# Side-chain replacements in a minibinder against a Marinomonas hydrolase

The target was an alpha/beta hydrolase family protein from Marinomonas.

Target sequence: MGFITQLVARVITGTALPEEAENNVNLAAQIRNTPDLIESFILQSGGMGNAYKGKLHFVSSDSQEVSRPTVLFVHGSPGSWESFAPYFLQEELLEQFRVVALDRPGWGRSTLEENFFPSQLSVQANLLGPVIKTLYEQNQQQKIVLVGHSLGGSLVPILASRYPEFVRSILILAGDVNPVLAKHRWYNSLLACVPRYCVKKHWYHSNLEILGLSKSLLKEQEAMVNLSVPIHIMQGTHDKLTDPRNADFADSLFKKSDLTVQKLPNKGHMINLLCVDLVHESIIQAYESIDNIAS

Starting binder sequence: MLEIAPLKDFFFYHAYYEKLQKRRKLDDSKRNGDDDTEELKKELEIFLIIAAIISKILSPLAKINEELRRRSRRR

Computed backbone of the complex, before any changes:
Amino acid sequence: MGFITQLVARVITGTALPEEAENNVNLAAQIRNTPDLIESFILQSGGMGNAYKGKLHFVSSDSQEVSRPTVLFVHGSPGSWESFAPYFLQEELLEQFRVVALDRPGWGRSTLEENFFPSQLSVQANLLGPVIKTLYEQNQQQKIVLVGHSLGGSLVPILASRYPEFVRSILILAGDVNPVLAKHRWYNSLLACVPRYCVKKHWYHSNLEILGLSKSLLKEQEAMVNLSVPIHIMQGTHDKLTDPRNADFADSLFKKSDLTVQKLPNKGHMINLLCVDLVHESIIQAYESIDNIAS
Amino acid sequence: MLEIAPLKDFFFYHAYYEKLQKRRKLDDSKRNGDDDTEELKKELEIFLIIAAIISKILSPLAKINEELRRRSRRR
């Protein structure tokens, strides 16, 4: 059993990670080990009657610069704040914004009591209320630009619908917004049949989020139709995980928002790492879109 | 329709996340921990083997199904 298993796994896992992923593993380590580059924060979670008490972790650039508006990065599944490590070294971005990256509830250093894992996006959005409010208040009550990648891209419009008073605009990076296109794949169903003790916690938790995503998007669809904040979408045309047709659907979904869509030719799913300069430019545009509309 | 390319990307992103977490734990502990690596490897191996076997079986069926759809379009 073990010999054949190891032989097959060696064939599959012997595939090298793409260069951008390897570079980010090293970059995230460099950032963690550089004194005073980032600050770590832990806040108590929100939730229904505090039934899901826990500690929510995020990482911030210089928190003493309160005059700058905040950009909050929300990672996909699986993920952690390190998914956005390159943005903590973007000097021009740091000059304009306080840069913050979240560990979503149940990920990274964001832990909940009783080892609860909040797989539903609606539950995650409720738990994140105190973080959103705190970031708003810390920076002179300036509304926040939310940037989400993958599953995080599905979460940020839900956050904007829950907390519109704290959100200036959102940027969706390779995120599902169409419930039909967000249906899980055959391998997600297969993984759900594997005995729990055979599955690493992170694989199990990510699979739970993916299995529930389509239903979550359907439940939140009416709230997303009523969003009025500016929305920017970036989508790679060769994305195999998030169907690029989600970007086409966005026009019919976000009818009350000023919507900007940028399709990225020949880019895959990891545009948060592949297209850092373009994402930086889109963050600025998303922030300035409110100013242009206020005319 | 069975798509194999998303499976590869699914495995990649989990492998990437595991490497990030291994590196973070190493930095935190400042030690060479062997036990966590062995458990991670075992769990990943089981899933990857099951998915690889299924991918190997279903890939030819996907090609046959695509050929059948192409032939039906001629009508």

Every structure and binding outcome here was a computed prediction, not a measurement.

## Step 1: p.His14Arg, p.Glu18Met, p.Glu43Gln, p.Ile49Met

In the binder's first helix, His14 lay against target Pro78, His202 and Trp203, and Glu18 hydrogen-bonded to that tryptophan. In its second helix, Glu43 and Ile49 touched target Lys200 and Val8, respectively.

These replacements greatly weakened predicted affinity and were dropped. No reliable pose emerged, so contacts could not explain the loss.

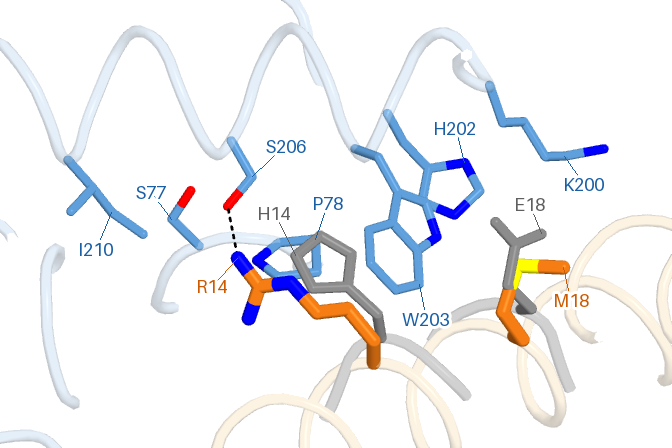
Binder p.His14Arg and p.Glu18Met, with old side chains gray and new ones orange, near target Pro78, His202 and Trp203 in blue. Each close-up shows one of several predicted models, with close polar atoms joined by dashes; the discussion ignores those that don't recur across predictions.

## Step 2: p.Ile50Val, p.Ile54Val

Neither isoleucine, both in the binder's second helix, had a stable target contact.

Modelled in complex, the variant seemed no different as a binder, and the starting design remained the parent sequence. The valines also made no lasting contact, which probably made the shortening harmless.

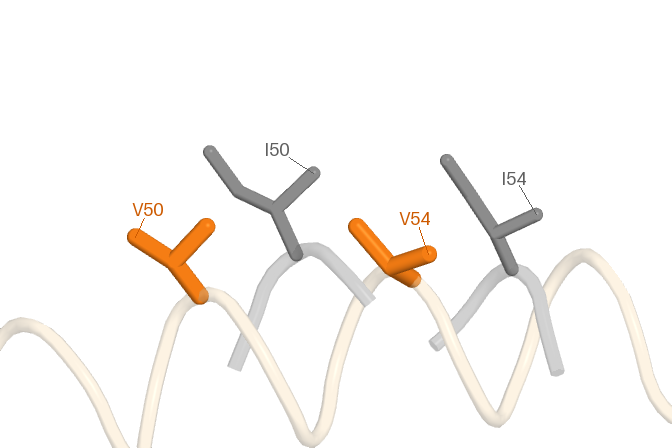
Binder p.Ile50Val and p.Ile54Val, with the old binder overlaid on the new pose and no target residue close enough to draw.

## Step 3: p.Asp9Arg, p.Phe47Leu

Binder Asp9, in the first helix, touched target Leu241. Binder Phe47, in the second, rested on target Leu191 and Trp203.

Taken together, the replacements were predicted to loosen binding and were not kept. In a shifted pose, Arg9 still met target Leu241, but Leu47 only grazed target Arg10. Lost aromatic packing may have mattered, as may the charge reversal.

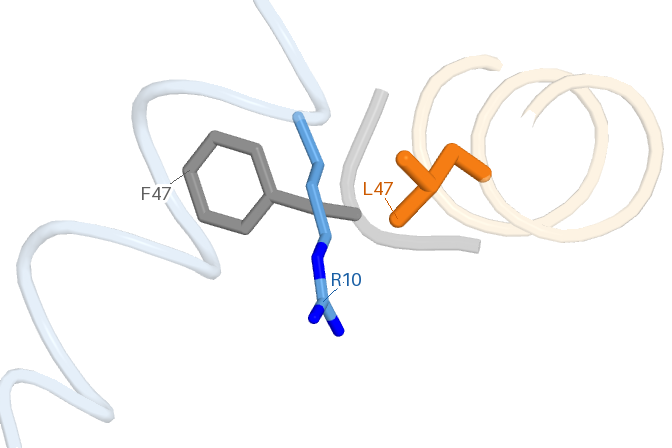
Binder p.Phe47Leu near target Arg10, with the old binder overlaid on the new pose.

## Step 4: p.Pro6Arg, p.Leu40Val, p.Glu45Val, p.Leu48Phe

Binder Pro6 met target Arg185 and Tyr187, with a backbone hydrogen bond to the latter. In the second helix, Leu40 and Glu45 brushed target Lys200 and Ala9, respectively, and Leu48 touched target Ile12.

So altered, the design was expected to bind much as before, and the parent sequence stayed. Binder Arg6 hydrogen-bonded to the backbone of target Lys240 but approached the like-charged Arg185. Binder Val40, Val45 and Phe48 met target Lys200, Ile12 and Trp203, while contacts with target Trp186 were lost. Gains and losses perhaps cancelled.

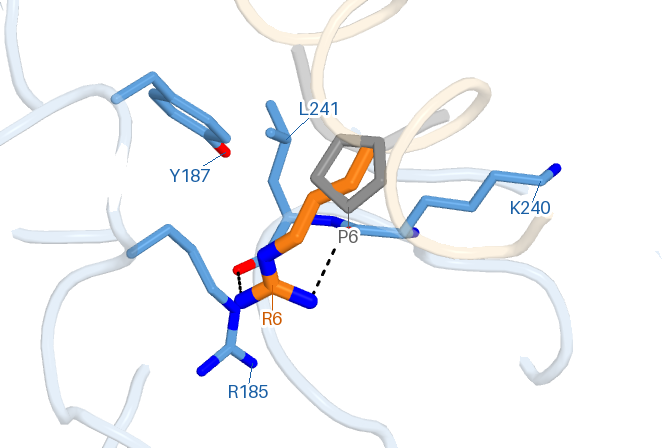
Binder p.Pro6Arg among target Arg185, Tyr187, Lys240 and Leu241.

## Step 5: p.Arg23Lys, p.Leu40Arg

Binder Arg23 lay on target Val25 and Ala29 and hydrogen-bonded to Asn26. Binder Leu40 skimmed target Lys200.

The pair left predicted affinity about as it was and was not retained. Lys23 kept the packing without the hydrogen bond, suggesting that this bond mattered little, and Arg40 found no steady partner.

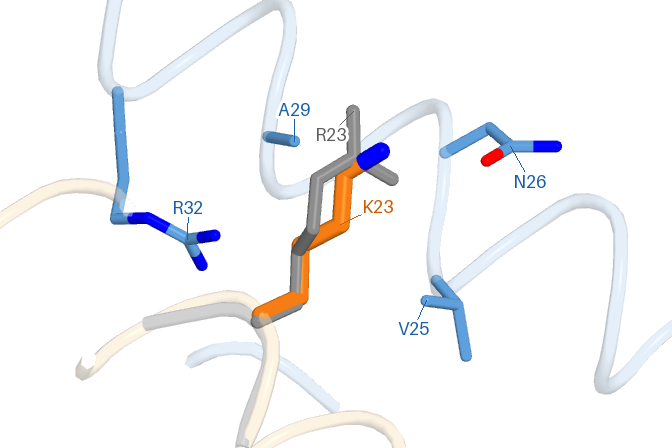
Binder p.Arg23Lys beside target Val25, Asn26, Ala29 and Arg32.

## Step 6: p.Leu7Phe, p.Tyr17His

Both sites were in the binder's first helix. Leu7 touched target Trp186 and Tyr187, and Tyr17 touched target Pro78, Gly79, Trp107 and His202.

In the modelled complex, this variant appeared a far stronger binder, and it became the parent sequence. Phe7 kept the same partners, and His17 kept all but Trp107. The pose shifted, bringing binder Asp9 against target Lys240 and binder Tyr13 against target Ser77 and Pro78. Phenylalanine may have suited its aromatic neighbours, and the smaller histidine may have let the helix settle, but neither was tested alone.

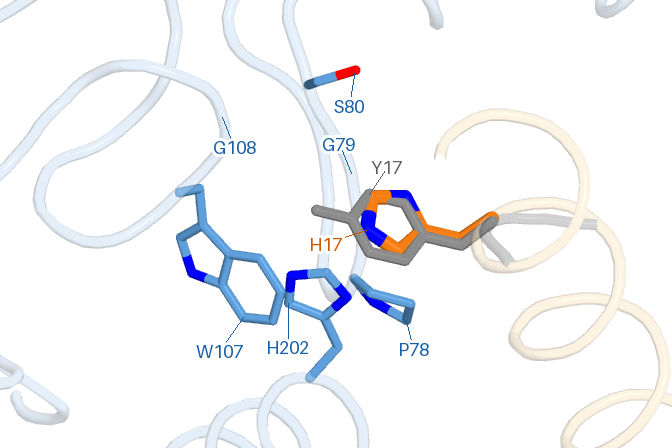
Binder p.Tyr17His near target Pro78, Gly79, Trp107 and His202.

## Step 7: p.Tyr16Glu, p.Leu48Lys

Binder Tyr16 covered target Leu17, Ala21, Asn24 and Val25, hydrogen-bonding to the asparagine. Binder Leu48 just reached target Thr13.

As a whole, the variant was computed to bind far less tightly than the parent sequence and was discarded. Glu16 kept the hydrogen bond but packed only against target Ala21, while Lys48 met target Gly14. Exchanging a ring for a charge on a largely nonpolar patch was a likely cost.

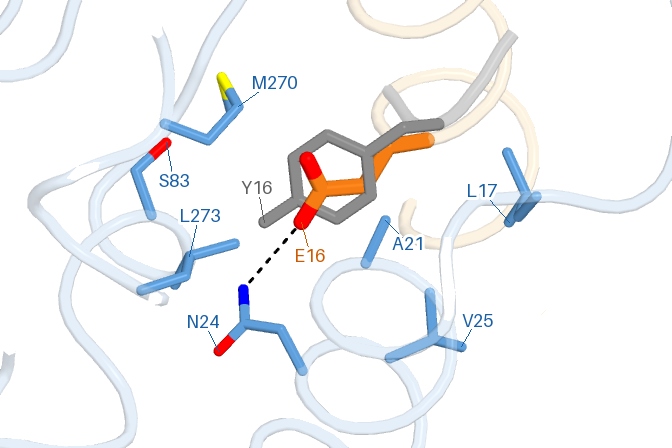
Binder p.Tyr16Glu near target Leu17, Ala21, Asn24 and Val25.

## Step 8: p.His14Gln, p.Asp36Asn

Binder His14 contacted target Pro78, Trp203 and Ser206, hydrogen-bonding to the serine. Asp36, in a binder loop, had no regular target partner.

With these replacements, the design was predicted to bind far less readily, and the parent sequence stood. Gln14 kept those contacts and added a backbone hydrogen bond to target His202, while Asn36 remained unengaged. The contacts offered no clear explanation.

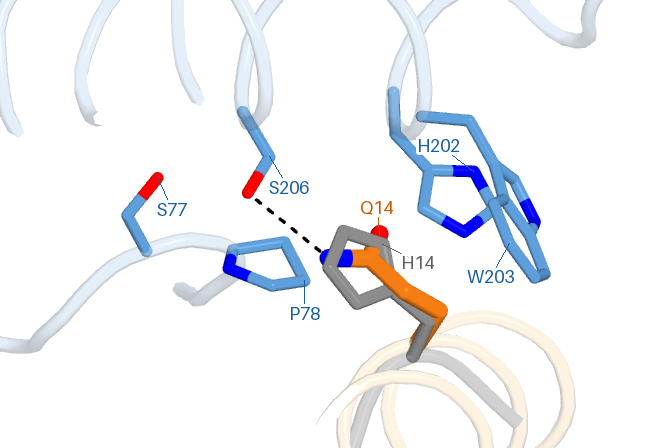
Binder p.His14Gln among target Pro78, His202, Trp203 and Ser206.

## Step 9: p.Phe7Leu, p.Phe10Trp, p.Tyr13Glu, p.Glu45Lys

Binder Phe7 touched target Trp186 and Tyr187, and binder Phe10 touched target Tyr187 and Trp203. Binder Tyr13 met target Ser77, Pro78 and Met270 and hydrogen-bonded to His149. Binder Glu45 grazed target Met1.

The set sharply weakened computed affinity and was dropped. In a shifted pose, Leu7 kept its partners and Trp10 gained others, but Glu13 touched only target Leu241 and Lys45 had no stable contact. Losing the rings at 7 and 13 may have outweighed the tryptophan's broader packing.

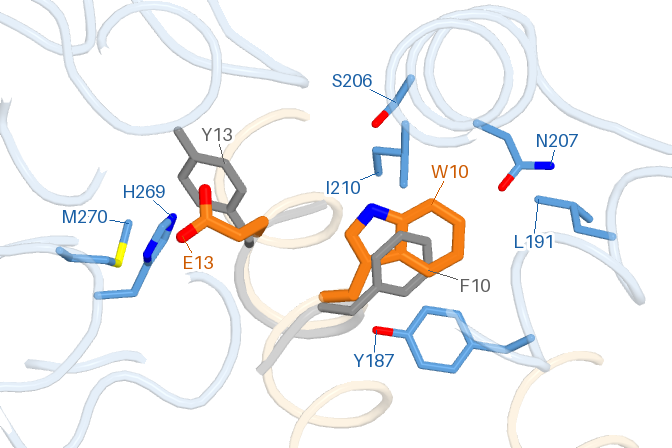
Binder p.Phe10Trp and p.Tyr13Glu near target Tyr187, Leu191, Ile210 and Met270.

## Step 10: p.Leu2Met, p.Asp9Ala

Leu2, in the binder's opening loop, leaned on target Trp186. Binder Asp9 touched target Lys240 and Leu241.

Modelled with the target, the variant seemed a much weaker binder and was set aside. Met2 lost its hold, and Ala9 retained only Leu241. Binder Glu3 also lost its salt bridge to target Arg185 and its backbone hydrogen bond to Trp186. Both a loosened loop and the removal of an acid near lysine could have contributed.

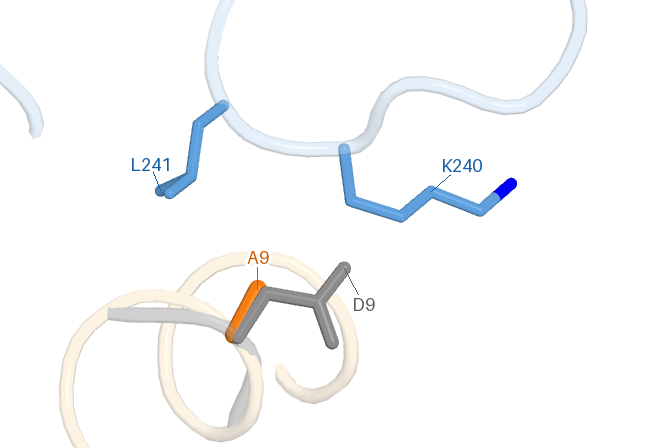
Binder p.Asp9Ala beside target Lys240 and Leu241.

## Step 11: p.Ile4Arg, p.Ser55Leu

Binder Ile4 brushed target Trp186. Ser55, in the binder's second helix, touched target Ala16 and hydrogen-bonded to the backbone of Thr15.

Together, the replacements were predicted to make binding far less tight, so neither was kept. Arg4 only skimmed target Lys240, and Leu55, lacking a hydroxyl, made no steady contact. The opening loop again released target Arg185 and Trp186, plausibly adding to the cost.

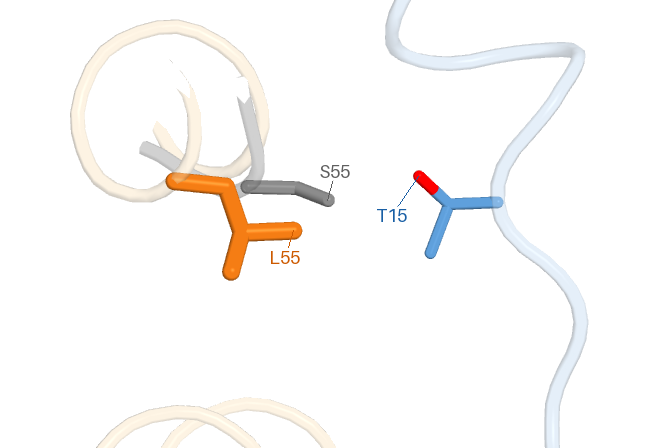
Binder p.Ser55Leu near target Thr15, with the old binder overlaid on the new pose.

## Step 12: p.Phe7Leu, p.His17Tyr, p.Lys19Arg, p.Leu20Gln

Binder Phe7 lay on target Trp186 and Tyr187, and binder His17 on target Pro78, Gly79 and His202. Binder Lys19 touched target Leu17 and Val25 and formed a salt bridge with Glu22. Binder Leu20 met target Val25 and Glu82.

The resulting design was expected to bind much less readily and was dropped. Leu7 and Tyr17 had their starting contacts and Gln20 kept the leucine's partners, but Arg19 held only target Val25. Undoing step 6 might alone have explained this, though the lost salt bridge could also have counted.

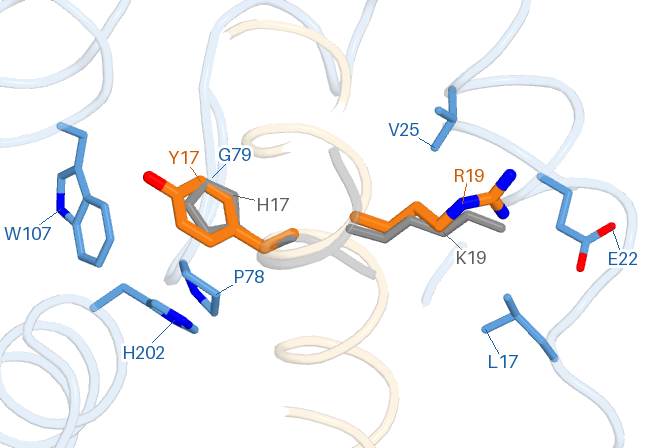
Binder p.His17Tyr and p.Lys19Arg near target Glu22, Val25, Pro78 and Trp107.

## Step 13: p.Ile4Trp, p.Phe12Trp

In the binder's first helix, Ile4 lightly touched target Trp186, and Phe12 rested on target Pro18.

This pair lowered predicted affinity and was not carried forward. Both tryptophans packed against those same partners, and Trp12 added a hydrogen bond to the backbone of target Ala16. However, binder Ser55 lost its packing with that alanine, so the extra bulk may have disturbed neighbouring contacts.

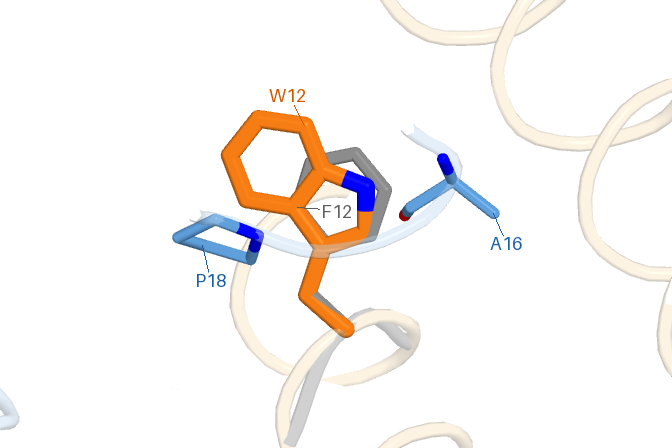
Binder p.Phe12Trp beside target Ala16 and Pro18.

## Step 14: p.Ala15Phe, p.Leu20Phe

Binder Ala15 grazed target Leu17 and Trp203, while binder Leu20 contacted target Val25 and Glu82.

In the model, the variant looked a far weaker binder, and the parent sequence stayed. Phe15 packed against target Trp203, and Phe20 added target Ala28. These gains did not explain the decline, although crowding was possible.

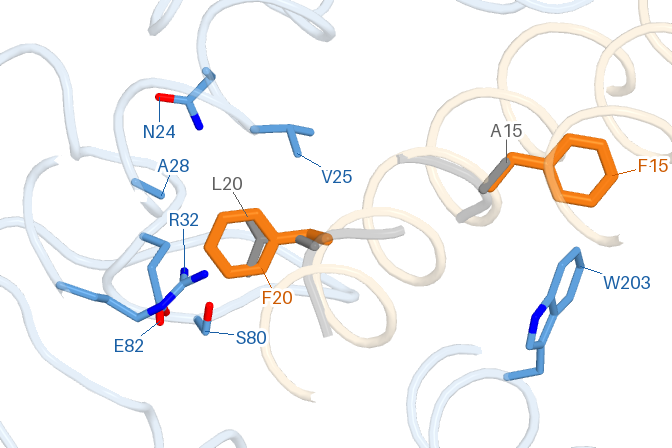
Binder p.Leu20Phe and p.Ala15Phe near target Val25, Ala28, Glu82 and Trp203.

## Step 15: p.Phe7Leu, p.His17Tyr, p.Lys19Gln, p.Arg24Tyr

Binder Phe7, His17 and Lys19 began with the contacts described in step 12. Binder Arg24 formed a salt bridge with target Glu82 while lying against the like-charged target Arg32.

Taken as a whole, the variant was predicted to bind far less tightly and was discarded. No dependable pose was available to interpret, though the result echoed the earlier reversal of step 6.

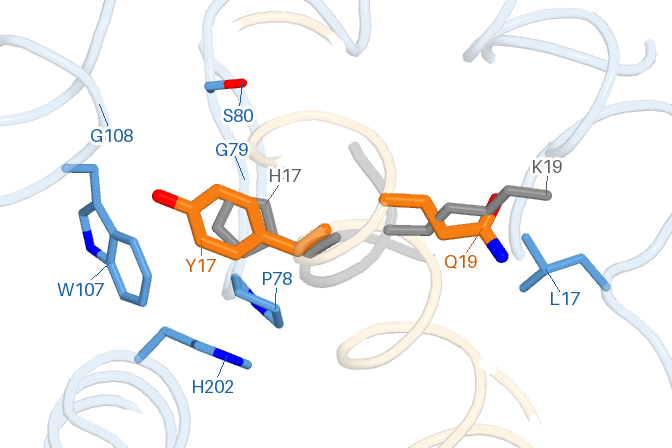
Binder p.His17Tyr and p.Lys19Gln with target Leu17, Pro78, Trp107 and His202.

## Step 16: p.Asp9Glu, p.Tyr13Met, p.His14Gln, p.Arg23Gln

Along the binder's first helix, Asp9 touched target Lys240 and Leu241; Tyr13 met target Ser77, Pro78, His149 and Met270; and His14 met target Pro78, Trp203 and Ser206. Binder Arg23 touched target Val25 and hydrogen-bonded to Asn26.

So changed, the design was predicted to bind more readily and became the parent sequence. Glu9 kept the aspartate's partners, Met13 lay against target His269 and Met270, and Gln23 retained target Val25. Gln14 hydrogen-bonded to target Ser206 and made a backbone hydrogen bond to His202. Because Gln14 had accompanied a large loss in step 8, its effect probably depended on its neighbours, perhaps the flexible Met13.

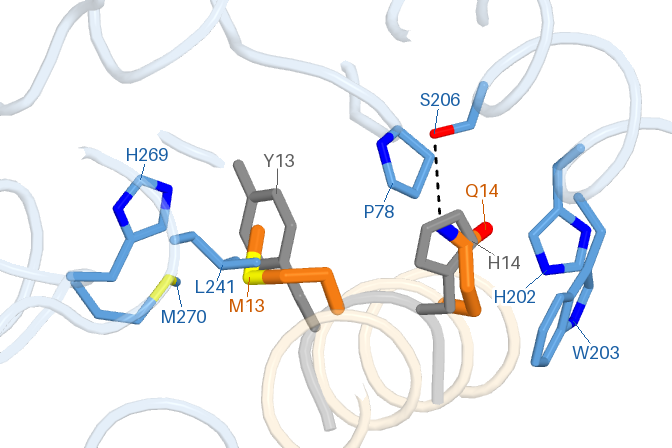
Binder p.Tyr13Met and p.His14Gln near target His202, Ser206, His269 and Met270.

## Step 17: p.Glu9Pro, p.Ile49Val

Binder Glu9 lay against target Lys240 and Leu241, while binder Ile49 scarcely reached target Ile12.

The replacements weakened computed affinity and were dropped. Val49 remained marginal, Pro9 kept only Leu241, and binder Phe7 and Phe10 lost target Trp186 and Leu191, respectively. Proline removed a charge and, lacking a backbone amide hydrogen, may have distorted the helix.

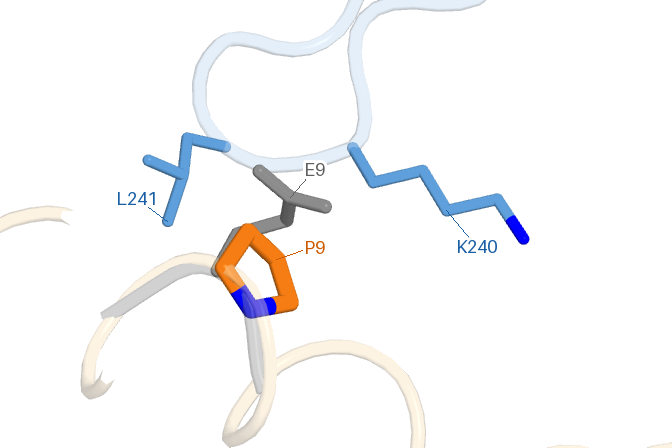
Binder p.Glu9Pro beside target Lys240 and Leu241.

## What the predictions favored

The best design came from step 16 and was predicted to bind far better than the start. It carried p.Leu7Phe, p.Asp9Glu, p.Tyr13Met, p.His14Gln, p.Tyr17His and p.Arg23Gln.

Final binder sequence: MLEIAPFKEFFFMQAYHEKLQKQRKLDDSKRNGDDDTEELKKELEIFLIIAAIISKILSPLAKINEELRRRSRRR

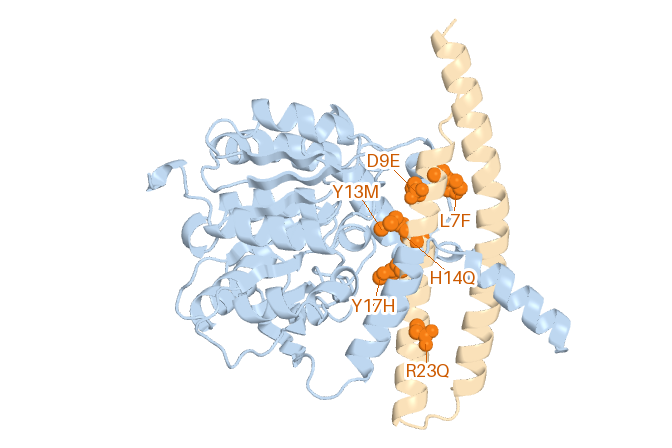
The whole final complex, with the target pale blue, the binder pale orange and side chains that differ from the start as orange spheres.

The binder's first helix carried most of the interface. Because replacements always came in groups, preferences at single positions remained inferences. The predictions most clearly favored pairing Phe7, against target Trp186 and Tyr187, with the compact His17, against target Pro78 and His202. They also favored an acid at binder position 9 near target Lys240, and the flexible, nonpolar Met13 alongside the polar Gln14.

The favored design kept aromatic rings at binder position 10, against target Tyr187 and Trp203, and at 16, over target Leu17, Ala21 and Val25. Binder Leu2 held target Trp186, while binder Glu3, Lys19 and Arg24 formed salt bridges with target Arg185, Glu22 and Glu82, respectively. Binder positions 23, 50 and 54 appeared tolerant of modest changes.

The predictions argued against acids at binder positions 13 and 16, proline or other losses of the acid at 9, extra bulk at 4, 12, 15 and 20, removal of the hydroxyl at 55, and loosening the opening loop.